# A nanobody interface with 2,4-dihydroxyhept-2-ene-1,7-dioic acid aldolase

This site on bacterial 2,4-dihydroxyhept-2-ene-1,7-dioic acid aldolase posed a problem of mixed chemistry. Its helices and loops set aromatic and aliphatic side chains beside arginines, histidines and acids, so a binder had to cover nonpolar surface while leaving charged groups with either water or a partner.

Target sequence: MTESRAVVGTPHASRYLQQLCKHWAHRFETEFSPTDARIALPLGETRLSASAETLTIDLTAQDAASLPDLRDVVVRHIERFAFRETLRFDWT

Starting nanobody sequence: QWQLVESGGGLVQAGGSLRLSCTASGFTLSDYINGWYRQTAGNEREWVAFIIKGGTISYADSVKGRFTISRDNAKNTVYLQMNSLKPEDTAVYYCAALPLRDLDFSWGQGTPVTVSS

A model of the two together, with the target as the first chain:
Amino acid sequence: MTESRAVVGTPHASRYLQQLCKHWAHRFETEFSPTDARIALPLGETRLSASAETLTIDLTAQDAASLPDLRDVVVRHIERFAFRETLRFDWT
Amino acid sequence: QWQLVESGGGLVQAGGSLRLSCTASGFTLSDYINGWYRQTAGNEREWVAFIIKGGTISYADSVKGRFTISRDNAKNTVYLQMNSLKPEDTAVYYCAALPLRDLDFSWGQGTPVTVSS
């Protein structure tokens, strides 16, 4: 299993998307707008979509062994930006 | 002391080859994602190649087929074999070790590579 998806409820989805992309843009290949992003991490690709009420996170890992690490690193960074709320990441 | 030390840079003619080395001390390199970046004058650093803990490798499109990353765990060293060098490959090359937890990594000092035509 190399793919995983979470839909996260938050009114701040676009802010977190942009903060994550700006954080990684100087180190990894990153393309983003206020509503859509693609970040090419060594562990795999991270795609983000932001609506008014949700942040959708789509992961495609380099291999199955990397998927848990990819989920963890993305969650850790988003949680750092979301220091004023608690987010629920339900991965499928 | 936690350190990354690059070596192997130099002046080479276009079409030539160089092998860069990066040796870690104070930590086990294979516990990290290992990579090479490069920086041309006046530009941001760009990634070149990564090898992850399980051995899977990725390359930037500009170097695919010409560069090879490898790791020797017994020597705690990662290599970048650079073949068919072009003047556009002229840069300072940096080794990086990326922790899996946050990808917030340290740089080596860099090793300059100059490719003349």

Every structure and binding effect here was computed, and none was measured. Residues are numbered sequentially along each chain, without an antibody numbering scheme. Each variant made a single change to the reference, meaning the best design up to that point.

## CDR3 beside the target's helices

The first variant changed D to T at position 102 in CDR3, where the aspartate made a backbone hydrogen bond to target H77. Checked in silico, it looked like an upgrade and became the reference. Threonine kept the same bond, so the contacts did not explain the gain.

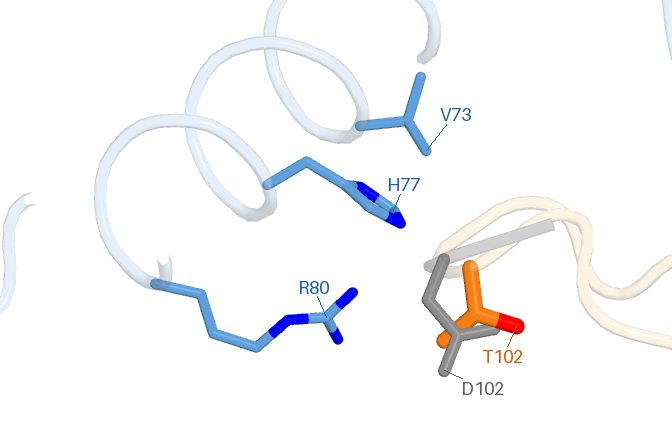
D to T at position 102, with the old side chain in gray, the new one in orange, and target V73, H77 and R80 in blue. These views use one predicted model apiece and draw its polar contacts as dashes; a bond that most other predictions lack is treated as absent in the text.

L to Y at position 100 replaced a CDR3 leucine that only grazed target L43, D69 and V73. The binder bearing it outperformed the reference in the predictions, and the change was kept. Tyrosine packed against target L43 and D69, while binder L103 gained contact with target W24. The larger ring probably filled space that leucine had left open.

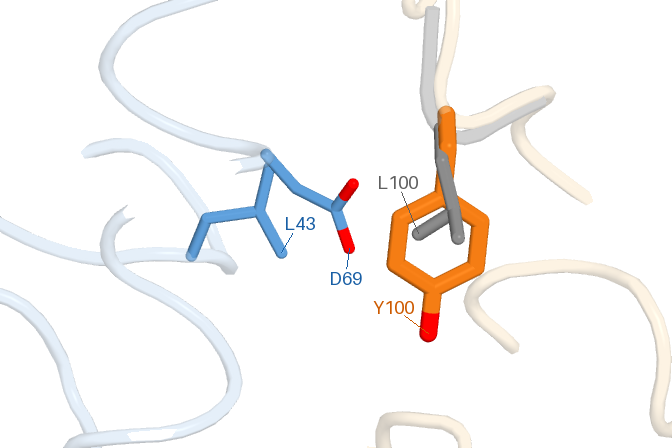
L to Y at position 100, beside target L43 and D69.

## CDR2 and the charged residues of CDR3

F to I at position 50 replaced a CDR2 ring that rested on target F28 and P42. Following this change, the target was predicted to be bound far worse than by the reference. No reliable pose emerged, so the loss of aromatic packing was only a plausible cause.

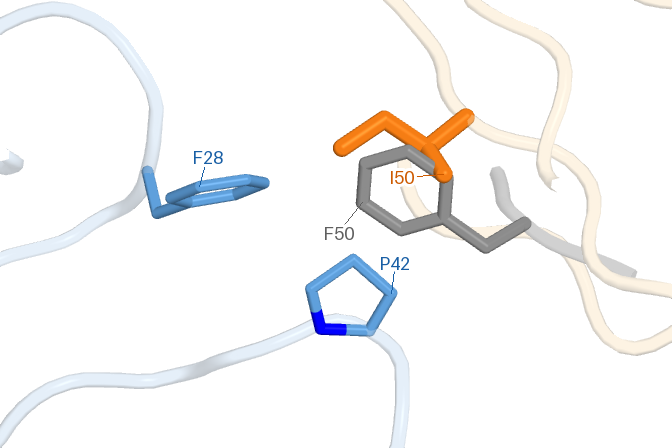
F to I at position 50, with target F28 and P42.

R to D at position 101 reversed a charge in CDR3. The arginine lay against target R76, despite their like charges, and made a backbone hydrogen bond to it. In silico, this looked like a large downgrade. The variant could not be placed with confidence, and nothing showed why an apparently complementary charge fared so poorly.

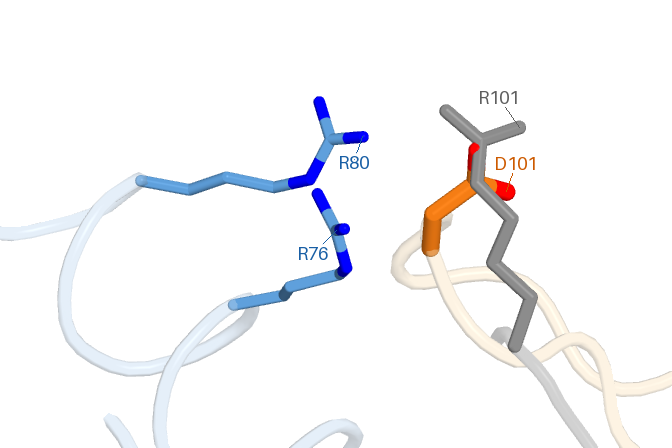
R to D at position 101, with target R76 and R80.

I to V at position 52 shortened a CDR2 side chain that lightly brushed target P42, Q62, D63 and S66. The modelled binder performed like the reference, which kept its isoleucine. Valine still skimmed target P42, D63 and S66, suggesting that the missing methyl group had contributed little.

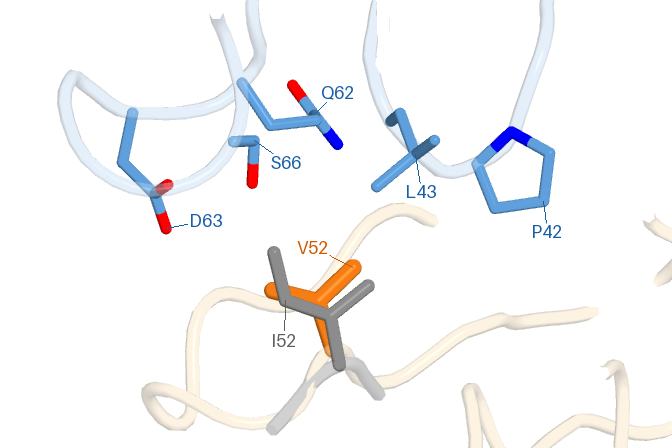
I to V at position 52, among target P42, L43, Q62, D63 and S66.

F to V at position 50 put a small branched side chain in place of the ring on target F28 and P42. The target was expected to be bound worse than by the reference. Valine retained only P42. Binder Y37 lost its packing and hydrogen bond with target R27, and binder L103 lost target W24. Binder W47, I52 and T56 gained packing on target F28, L43 and D63, respectively, but apparently did not make up for the ring. Why isoleucine had cost more than valine remained unexplained.

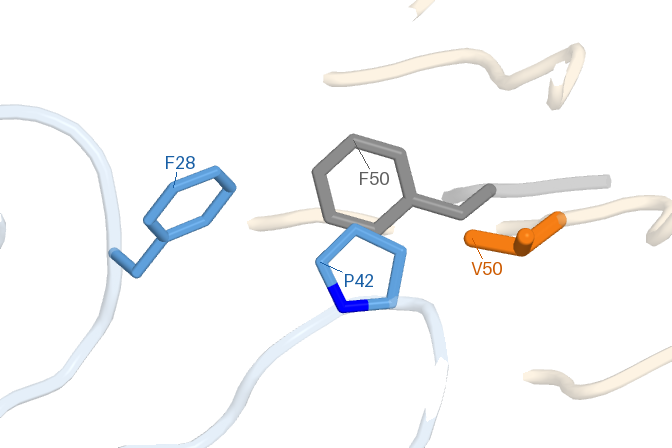
F to V at position 50, with target F28 and P42.

D to Y at position 104 replaced the CDR3 aspartate that formed a salt bridge with target R27. Checked computationally, it looked like a severe downgrade. No dependable pose was obtained, but a neutral ring cannot supply an ion pair, which was the likely cost.

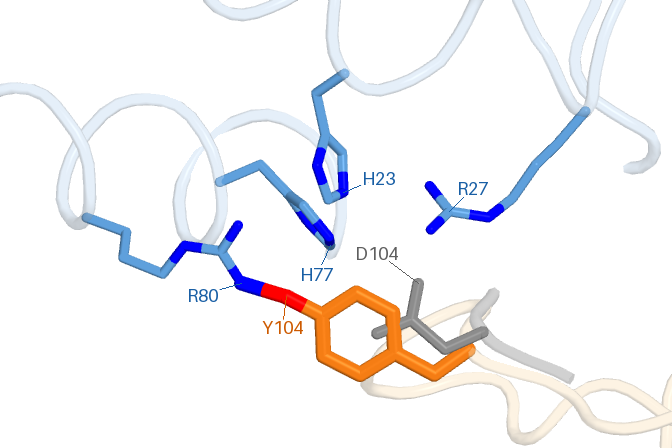
D to Y at position 104, with target H23, R27, H77 and R80.

## CDR3 against the target's charged side chains

Y to H at position 100 exchanged the ring lying on target L43 and D69 for a smaller one. The binder bearing histidine was predicted to underperform the reference. It held on to D69 but lost L43, which suggested that reaching this nonpolar target residue was part of tyrosine's advantage.

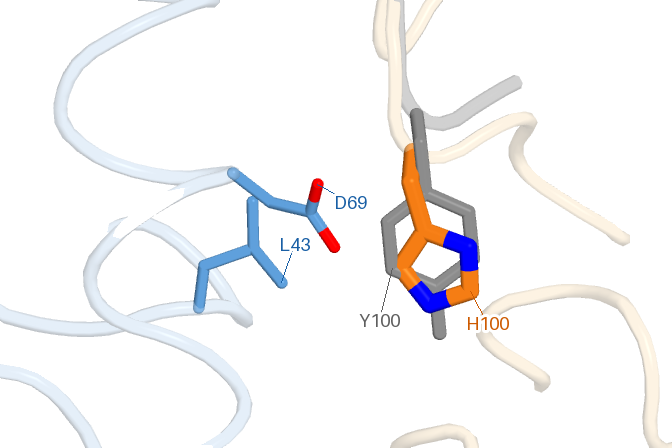
Y to H at position 100, beside target L43 and D69.

R to F at position 101 replaced the arginine that packed on target R76 and made a backbone hydrogen bond there. Following the change, computed binding was worse than the reference's. Phenylalanine still lay against target R76, but the hydrogen bond disappeared, and binder F50 lost contact with target F28. These losses may have outweighed any relief from charge repulsion.

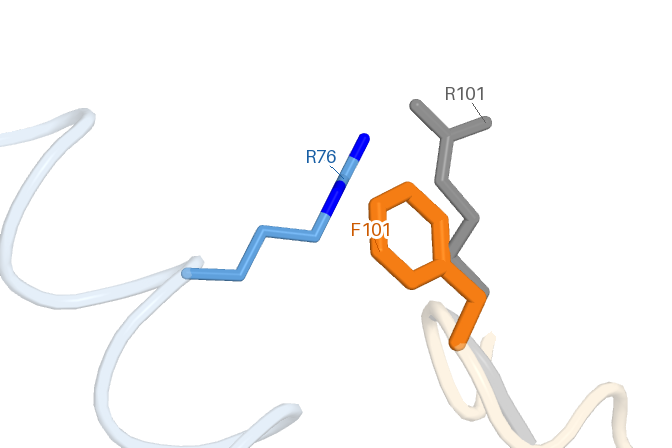
R to F at position 101, beside target R76.

F to Y at position 105 added a hydroxyl to the CDR3 ring resting on target R27. In silico, it looked like a large downgrade. Tyrosine kept that packing, while binder R101 lost its backbone hydrogen bond to target R76. The loop may have shifted, although the contacts did not account for so large a penalty.

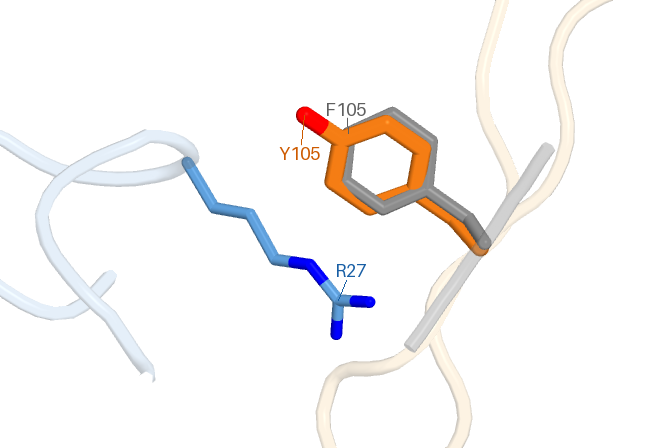
F to Y at position 105, beside target R27.

## The CDR2 edge

T to I at position 56 replaced a CDR2 threonine that touched target Q62 and hydrogen-bonded to target D63. The binder bearing isoleucine outperformed the reference in the predictions and took its place. Isoleucine packed against both residues, and binder framework residue E44 gained a hydrogen bond to target H26. The added packing, the distant bond or both may have repaid the loss of the local polar contact.

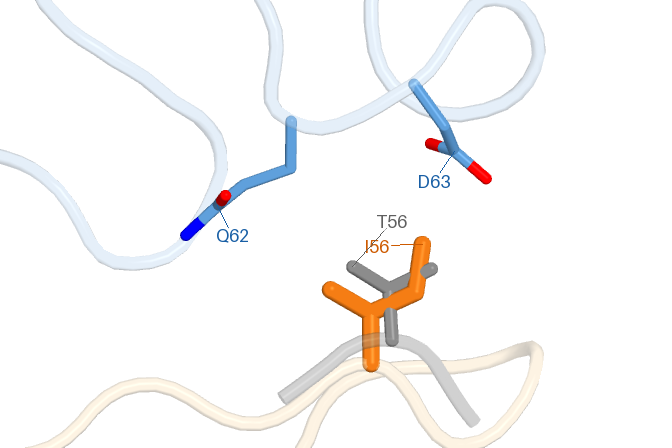
T to I at position 56, with target Q62 and D63.

## CDR3 from the helix to the aromatic patch

R to Q at position 101 removed the positive charge near target R76, from a residue that also made a backbone hydrogen bond to it. The target was predicted to be bound about as well as by the reference, so arginine stayed. Glutamine made only glancing contact with target V73 and R76. Neither the charge nor the bond therefore seemed essential, and the position perhaps suited a long, flexible, polar side chain.

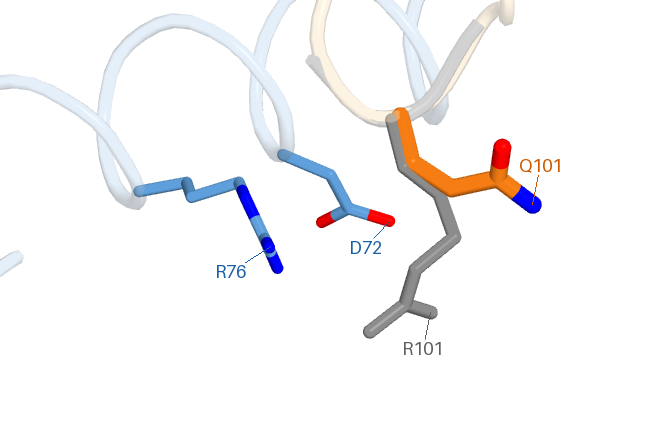
R to Q at position 101, with target D72 and R76.

T to D at position 102 restored the starting residue where threonine now just brushed target V73, R76 and H77. Checked in silico, it looked like a wash, and threonine was retained. Aspartate lightly touched target V73 and H77. Threonine's earlier advantage did not recur, so it may have depended on the surrounding sequence.

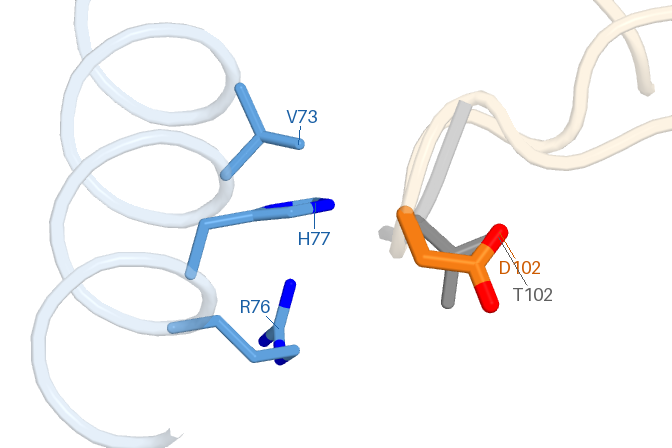
T to D at position 102, with target V73, R76 and H77.

L to A at position 103 trimmed a side chain nestled among target W24, F28, L41 and V73. The binder bearing alanine was predicted to underperform the reference by a wide margin. Its placement was uncertain, but a methyl group would probably have left this hydrophobic pocket largely empty.

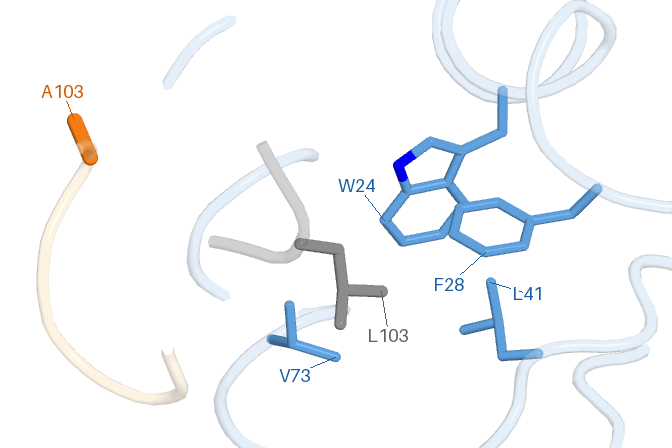
L to A at position 103, laid onto the earlier design's pose, with target W24, F28, L41 and V73.

F to P at position 105 replaced a residue that both packed on target R27 and made a backbone hydrogen bond to it. Following this change, the target was expected to be bound better than by the reference, and proline was carried forward. It kept the packing without the hydrogen bond. Proline restricts the backbone and may have steadied CDR3, though the contacts alone did not explain the gain.

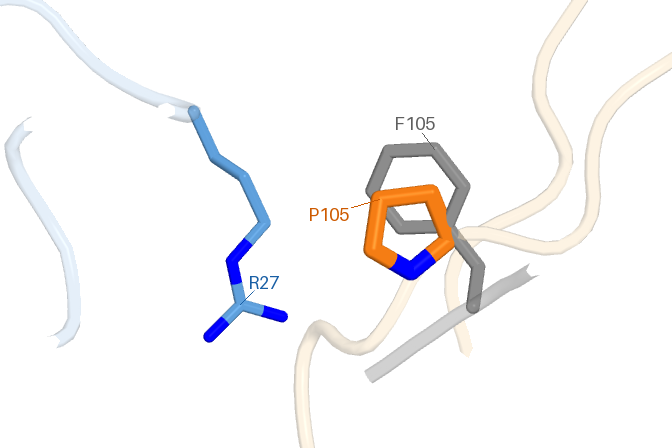
F to P at position 105, beside target R27.

P to L at position 105 exchanged that proline, which lay against target R27, for a more flexible residue. Computationally, it looked like a downgrade. Leucine also packed on target R27, as had every residue tried here, so loop shape or rigidity was a likelier cause than the contact itself.

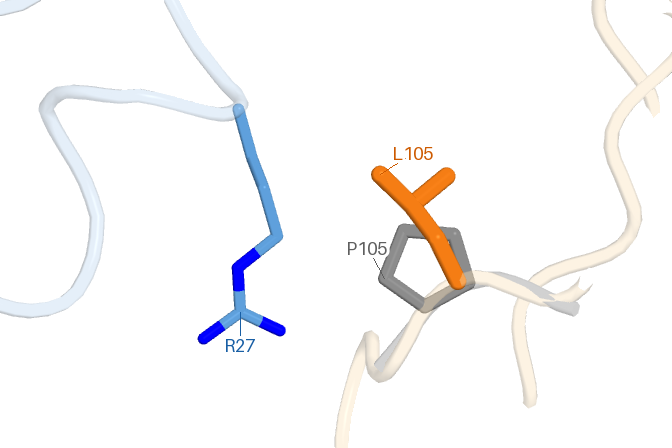
P to L at position 105, beside target R27.

L to F at position 103 enlarged the residue that sat among target W24, F28, L41 and V73 and made a backbone hydrogen bond to target R27. The modelled binder underperformed the reference. Phenylalanine kept all these contacts and also reached target P42 and L43. Despite touching more of the target, the rigid ring may have fitted the pocket less comfortably than leucine.

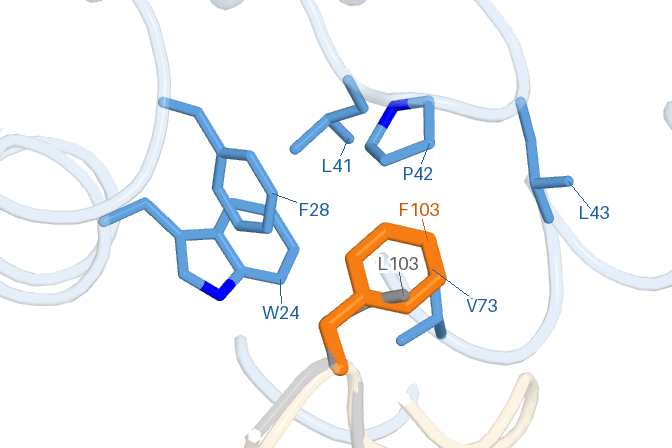
L to F at position 103, among target W24, F28, L41, P42, L43 and V73.

## The whole interface

The best design combined T to I at position 56, L to Y at position 100, D to T at position 102 and F to P at position 105. It was predicted to bind far better than the start, and its interface was modelled with confidence.

Final nanobody sequence: QWQLVESGGGLVQAGGSLRLSCTASGFTLSDYINGWYRQTAGNEREWVAFIIKGGIISYADSVKGRFTISRDNAKNTVYLQMNSLKPEDTAVYYCAALPYRTLDPSWGQGTPVTVSS

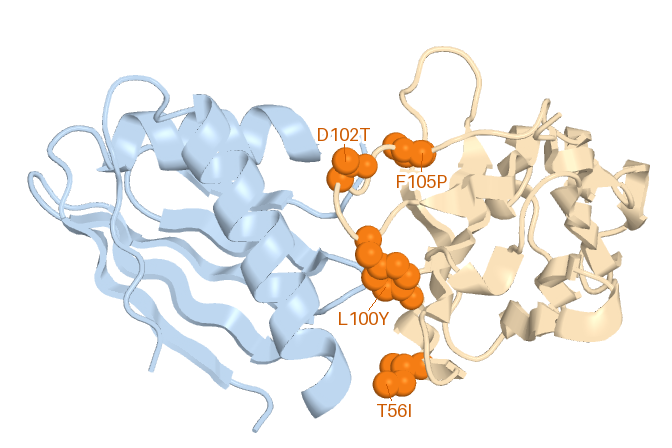
The final complex, with the target in pale blue, the binder in pale orange, and side chains that differ from the start as orange spheres.

The predictions favored a binder anchored by leucine at position 103 in the pocket of target W24, F28, L41 and V73, phenylalanine at position 50 across target F28 and P42, and aspartate at position 104 paired with target R27. Around these, they preferred tyrosine at position 100 reaching target L43, isoleucine at position 56 against target Q62 and D63, and proline at position 105. Binder I33, Y37, E44, W47 and L98 also made contact but were never varied.

There was more latitude at binder position 52 (isoleucine or valine), position 101 (arginine or glutamine) and, in the later background, position 102 (threonine or aspartate). The predictions disfavored branched aliphatic residues at position 50, leucine or histidine at 100, aspartate or phenylalanine at 101, a much smaller or bulkier residue at 103, tyrosine in place of the acid at 104, and leucine or tyrosine at 105.